User: The target is an ester cyclase from an unclassified Haladaptatus: MAVPASENERILTRIATEVWSEGKMDVLKEVMADDVGGQLPGVGDLHTREDYERAVEAYRTAFPDFTVDFQELIPADDVVTMRYTVRGTHDGEMMGIAPTGNKAEMQGSTILRFKDGKVVEEWNYGDMSGLLQQLGAM

The starting nanobody, numbered sequentially, is: QVQLAESGGGLVQPGGSLRLSCSASGGTHFILLAGWYRQAPGKQRELVASIRIYSSRGTNYADSVKGRFTISRDNVEKRVYLEMNNLKPEDTAVYYCNAEDYKGDYWGQGTQVTVSS

Predicted structure:
Amino acid sequence: MAVPASENERILTRIATEVWSEGKMDVLKEVMADDVGGQLPGVGDLHTREDYERAVEAYRTAFPDFTVDFQELIPADDVVTMRYTVRGTHDGEMMGIAPTGNKAEMQGSTILRFKDGKVVEEWNYGDMSGLLQQLGAM
Amino acid sequence: QVQLAESGGGLVQPGGSLRLSCSASGGTHFILLAGWYRQAPGKQRELVASIRIYSSRGTNYADSVKGRFTISRDNVEKRVYLEMNNLKPEDTAVYYCNAEDYKGDYWGQGTQVTVSS
């Protein structure tokens, strides 16, 4: 008997696909708490779902072809831990850096906490210095 | 829609080997769980092996195939493999690829494996 993927892993992969890769922001209303907390690389603290939406918009403006590639997913109770690589082509302004046209990637790790089928926290730590080097800023 | 396609079935003698391949197309790249099931004539479909795509320790095997079959994956090529060694007549069945993503559960059309002298 196969062991099905957890609901929390399914929610995470839905966010990666529909929000980050496809830009469908309304999905967040279904799967993320209004007062989601935590932090994202290059963005800082999260206090609301709207903070998360702005971060997605910023990254997708800078990298319109933004994609998530999962390296490892580790579910444990109400938490999912993820190692990831994100990739994109630098075709929009990023942290004051004019588009370079470079293909770029950032590796990172994140911990997501879930309650009642919704993300309530995300603590995401990515290699921002590596990303900035690829864009010629460091 | 995710579409799954199996290949690698065929006729083989007892003690022989086959490698089944399953490819995924037309959908999300985030398959979370994949596996192989088989169905022999007059029997229920049964799990053969499963693999959690994003886990180093996520393989599971039916007792009847442990030590003889190995499931593996190639995330770049979006393929899942079943290496079948020391095949026995009771391994004769149609083998189906199965995959799960956040939207649902998908099945291939099946590939026939026949172990006969």

Reply: Every structure and binding effect here is a computational prediction, not a measurement.

User: The binder's Phe30, in CDR1, touches target Thr13, Ala16 and Phe70, and its Leu33 touches Val3 and Pro4. Is the F30P/L33I mutant a weaker or stronger partner?

Reply: Apparently neither in the predictions, so the start remains the baseline. Pro30 trades target Ala16 for Thr17, and Ile33 shifts to Pro4 and Ala5. These nonpolar replacements seem to cover similar ground.

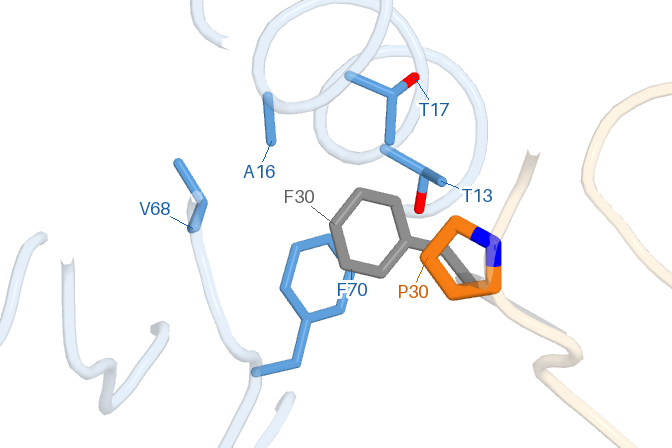
F30P near target Thr13, Ala16 and Phe70, with the old side chain gray, the new one orange and target residues blue. The close-ups each come from a single predicted structure, whose polar contacts are dashed; the text follows the consensus of the predictions, so the two can differ.

User: Would L33Q/Y102K change binding? Besides Leu33, it replaces CDR3's Tyr102, which lies along target helix residues Arg10, Arg14, Thr17 and Glu18, hydrogen-bonding to the last.

Reply: Yes, predicted binding is far weaker, and no reliable pose emerges. Polar glutamine may suit the nonpolar patch poorly, or the target's arginines may repel lysine.

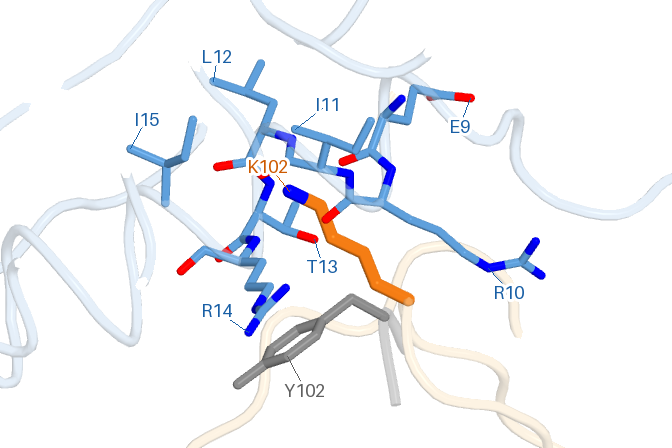
Y102K overlaid on the baseline pose, near target Arg10, Thr13 and Arg14.

User: Does F30P/R52H/S55T lose or gain affinity? Alongside Phe30, it changes CDR2's Arg52, salt-bridged to target Glu9, and Ser55, which has no steady contact.

Reply: It loses predicted affinity. His52 hydrogen-bonds to the target's Val3 backbone, Thr55 only grazes the surface, and Pro30 sits as before. Losing the salt bridge may contribute, though no swap is isolated.

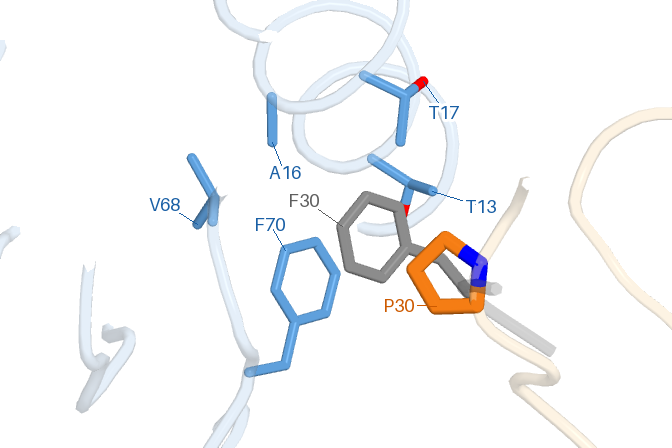
F30P beside target Thr13, Thr17 and Phe70.

User: Is F30Y/R52L, at those same helix-contacting binder positions, weaker or stronger?

Reply: Far weaker, the model suggests. Tyr30 adds a hydrogen bond to the target's Val68 backbone, but Leu52 merely brushes Val3 and Ala5. Position 52 may need a polar group, which leucine lacks.

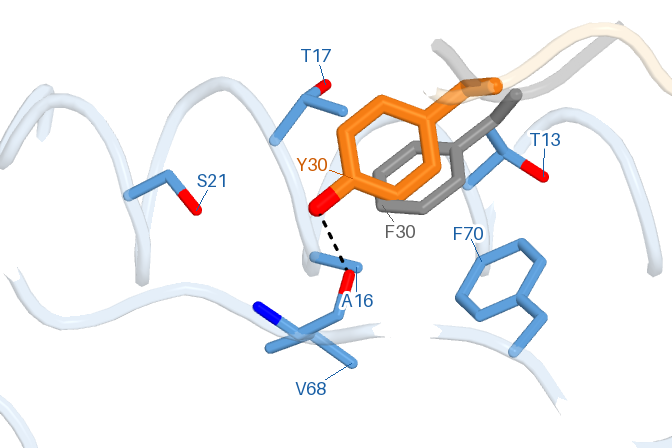
F30Y beside target Thr13, Val68 and Phe70.

User: Binder Tyr54 rests on target strand residues Phe70, Glu72 and Leu73, with a backbone-to-backbone hydrogen bond to Leu73. Would changing it along with Phe30, in F30L/Y54R, alter binding?

Reply: Yes, computed binding is much weaker. Arg54 keeps that bond and adds one to the target's Phe70 backbone, but no longer packs against Phe70 or Glu72. Leu30 loses Thr13 and Ala16. Poorer packing is a plausible cause.

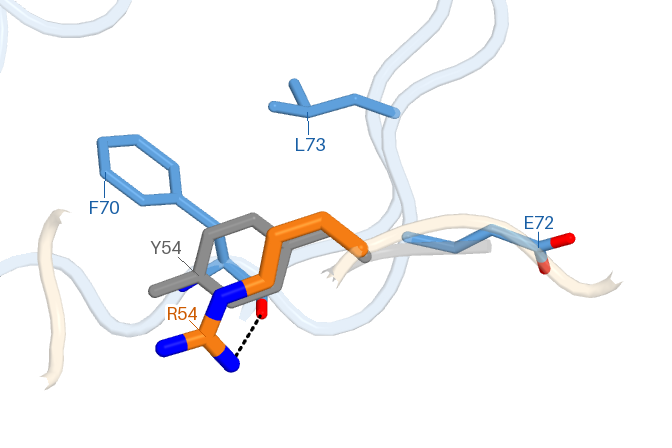
Y54R beside target Phe70, Glu72 and Leu73.

User: Does R52H/S56P lose or gain affinity? Binder Arg52 pairs with target Glu9, while Ser56 grazes Glu72.

Reply: It gains predicted affinity and becomes the baseline. His52 again bonds to the target's Val3 backbone, and Pro56 brushes Ile74. The Arg52 salt bridge is therefore dispensable here. Proline may stiffen CDR2 helpfully, but the contacts don't explain why this mutant fares better than the earlier one with His52.

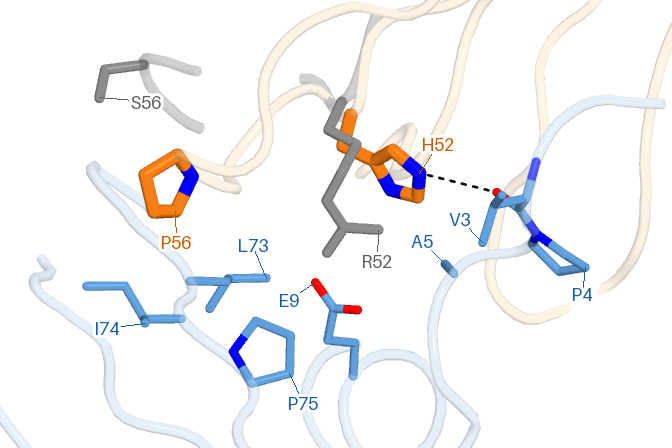
R52H/S56P near target Val3, Glu9 and Ile74.

User: Is P56R/Y102F weaker or stronger? It replaces the binder's proline near target Ile74 and its tyrosine bonded to Glu18.

Reply: Far weaker in the predictions, although Arg56 forms a salt bridge with target Glu72. Phe102 still lies along the helix but cannot hydrogen-bond to Glu18, and binder Tyr37 loses its bond to the target's Ala2 backbone. Those losses, or a looser CDR2, may outweigh the new charge pair.

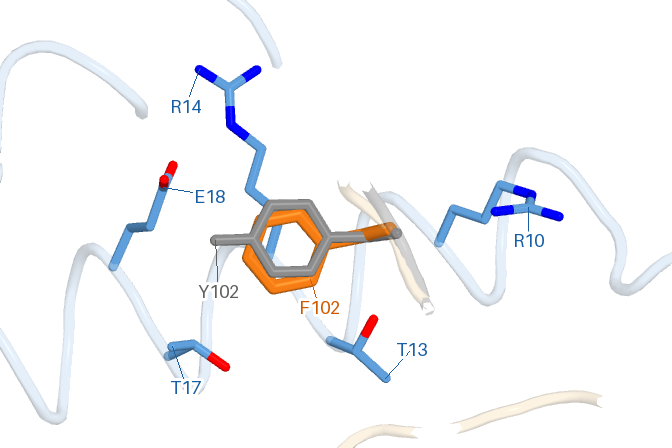
Y102F beside target Arg10, Arg14 and Glu18.

User: Binder Leu32 sits against target Ala5, Glu9, Arg10 and Thr13, and His52 holds the Val3 backbone. Would L32Q/H52Y bind differently?

Reply: Yes, far more weakly by prediction, with no dependable pose. Glutamine may be too polar for leucine's spot, or tyrosine too bulky for histidine's.

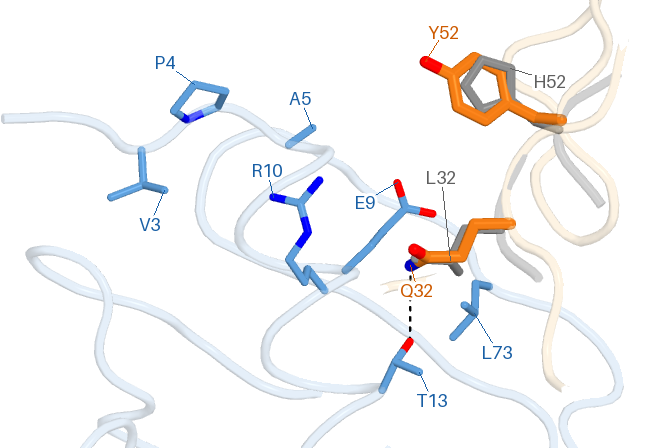
L32Q/H52Y near target Val3, Ala5 and Glu9.

User: Does P56G/R57G/Y102F lose or gain affinity? Binder Pro56 brushes target Ile74, Arg57 has no steady partner, and Tyr102 lines the helix.

Reply: Predicted affinity drops sharply, and the pose is uncertain. Adjacent glycines could make CDR2 too flexible, though Phe102 may also contribute.

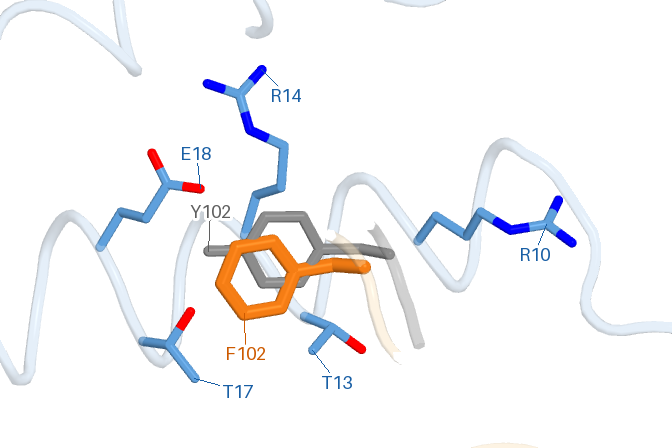
Y102F near target Arg14, Thr17 and Glu18.

User: In CDR3, Glu100 forms a salt bridge with target Arg10, and Lys103 grazes Glu18. Is E100F/K103Y weaker or stronger?

Reply: Much weaker, the computation suggests, and it finds no convincing pose. The aromatic rings remove charges that complement the target's helix, and the Arg10 pairing is probably the greater loss.

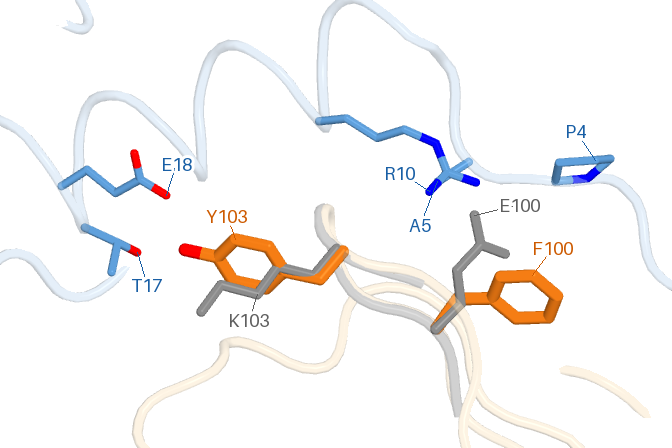
E100F/K103Y overlaid on the baseline pose, near target Arg10 and Glu18.

User: Would H29N/F30P/L33V change binding? Binder His29 has no steady contact, Phe30 spans the target's helix, Val68 and Phe70, and Leu33 now skims Ala2 through Ala5.

Reply: Yes, predicted binding is stronger, making this the baseline. Asn29 grazes target Thr17, Pro30 keeps Thr13 and Phe70, and Val33 rests on Ala5. Binder Leu32 loses its helix contacts, while Glu100 gains packing on target Pro4 and a bond to the Ala5 backbone. Smaller CDR1 residues may let the binder settle differently, though Pro30 brought no gain in earlier combinations.

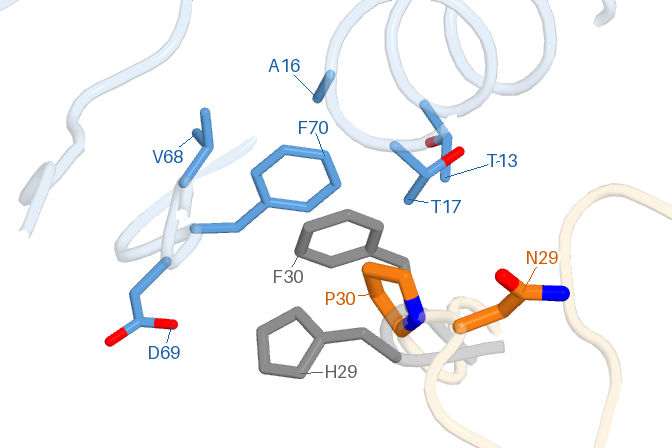
H29N/F30P near target Thr13, Thr17 and Phe70.

User: Does Y54K/Y102I lose or gain affinity? These binder tyrosines cover the target's strand and helix, respectively.

Reply: It loses heavily in the predictions, with no trustworthy pose. Lysine may pack poorly against target Phe70, as arginine did, but the effect of Ile102 can't be separated.

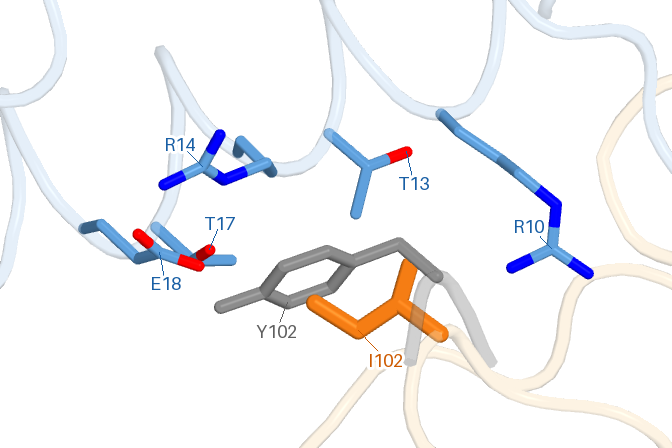
Y102I near target Arg10, Arg14 and Glu18.

User: Is N29T/Y54W/Y102K weaker or stronger? It changes both tyrosines plus binder Asn29, which grazes target Thr17.

Reply: Far weaker, as modelled. Thr29 brushes target Thr13, and Trp54 keeps the strand contacts and adds Gln71. Lys102 loses Arg10 but bonds to Thr17 and forms a salt bridge with Glu18. These contacts don't explain so large a drop.

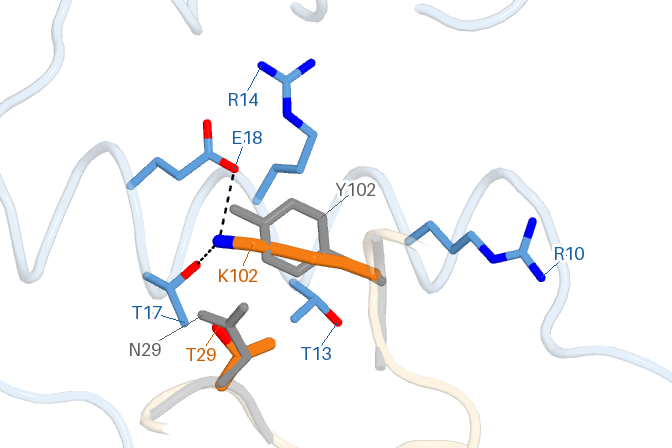
N29T/Y102K near target Thr13, Thr17 and Glu18.

User: Would Y54A/P56M/Y102D bind differently? Along with the tyrosines, it replaces binder Pro56, now nestled against target Ile74.

Reply: Yes, predicted binding is far weaker, with no settled pose. Alanine removes the ring covering the target's strand, methionine may loosen CDR2, and aspartate could be repelled by target Glu18.

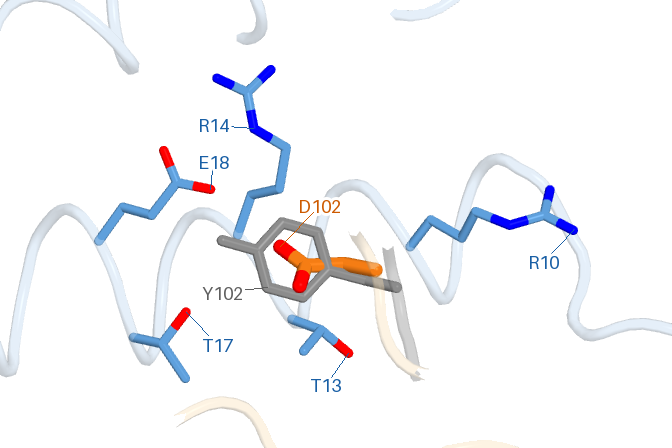
Y102D near target Arg10, Arg14 and Glu18.

User: Does L32Y/Y102F lose or gain affinity? Binder Leu32 now touches just target Ala5, and Tyr102 still bonds to Glu18.

Reply: It loses much of its predicted affinity, and its placement is unclear. Tyr32 may be too large for the space. Phe102 has appeared only in poorly faring mutants, but never alone.

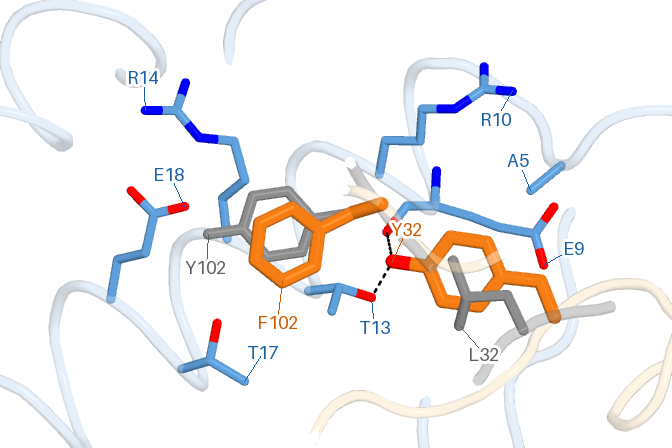
L32Y/Y102F near target Ala5, Arg10 and Glu18.

User: Is S55R/Y102A weaker or stronger? Binder Ser55 skims target Leu73, and Tyr102 covers Arg10, Thr13, Arg14 and Glu18.

Reply: Stronger, the predictions indicate, so it becomes the baseline. Arg55 packs against target Pro75 and forms a salt bridge with Glu9, the partner Arg52 once had. Ala102 still touches Arg10 and Arg14, while binder Thr28 gains a hydrogen bond to Glu22 and Asn29 packs against Thr17. Tyr102 is thus not essential. The new salt bridge may drive the gain, or alanine may let CDR1 approach the helix.

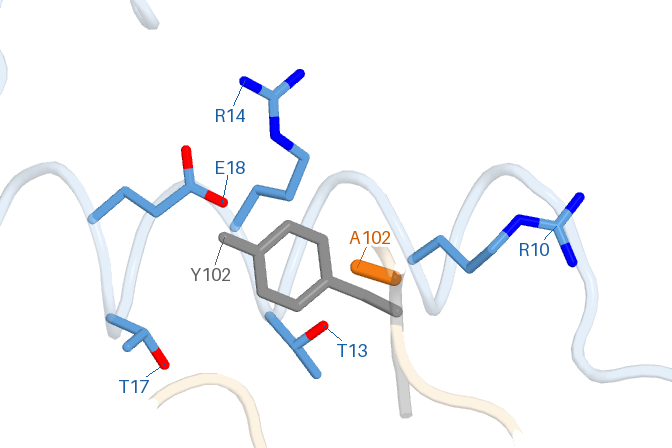
Y102A beside target Arg10, Arg14 and Glu18.

User: Which design is best overall?

Reply: This baseline, carrying H29N/F30P/L33V/R52H/S55R/S56P/Y102A. It has a confidently modelled interface and is predicted to bind far better than the start.

Its sequence is: QVQLAESGGGLVQPGGSLRLSCSASGGTNPILVAGWYRQAPGKQRELVASIHIYRPRGTNYADSVKGRFTISRDNVEKRVYLEMNNLKPEDTAVYYCNAEDAKGDYWGQGTQVTVSS

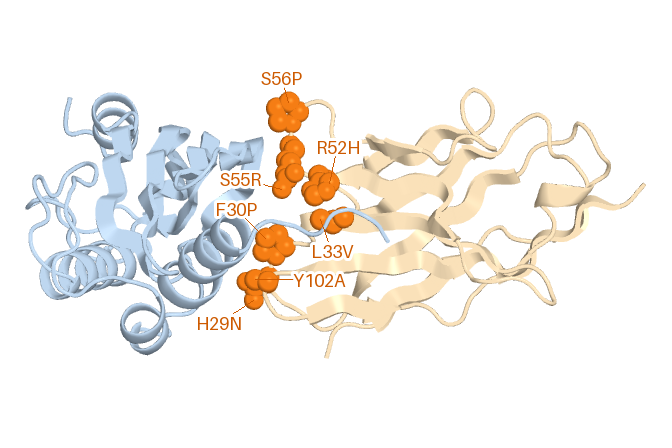
The final complex, with the target pale blue, the binder pale orange and side chains that differ from the start as orange spheres.

User: What does this target want from a binder?

Reply: The predictions favor covering three regions, though the combined swaps leave individual contributions uncertain.

On the target's helix, they favor complementary charges: binder Arg55 with Glu9, Glu100 with Arg10, and Lys103 with Glu18, despite nearby Arg14. Small polar Thr28 and Asn29 add hydrogen bonds, while compact Pro30 and Ala102 supply packing.

On the target's strand, they favor binder Tyr54, packed against Phe70 and backbone-bonded to Leu73, with rigid Pro56 nearby.

At the target's N-terminal loop, they favor modest nonpolar side chains such as binder Leu32, Val33 and Leu47, plus hydrogen bonds to the target's backbone from Tyr37, His52 and Glu100.

They disfavor combinations that replace binder Tyr54, Leu32, Pro56 or Glu100, or put leucine or tyrosine at 52. An added salt bridge or hydrogen bond does not by itself ensure better predicted binding.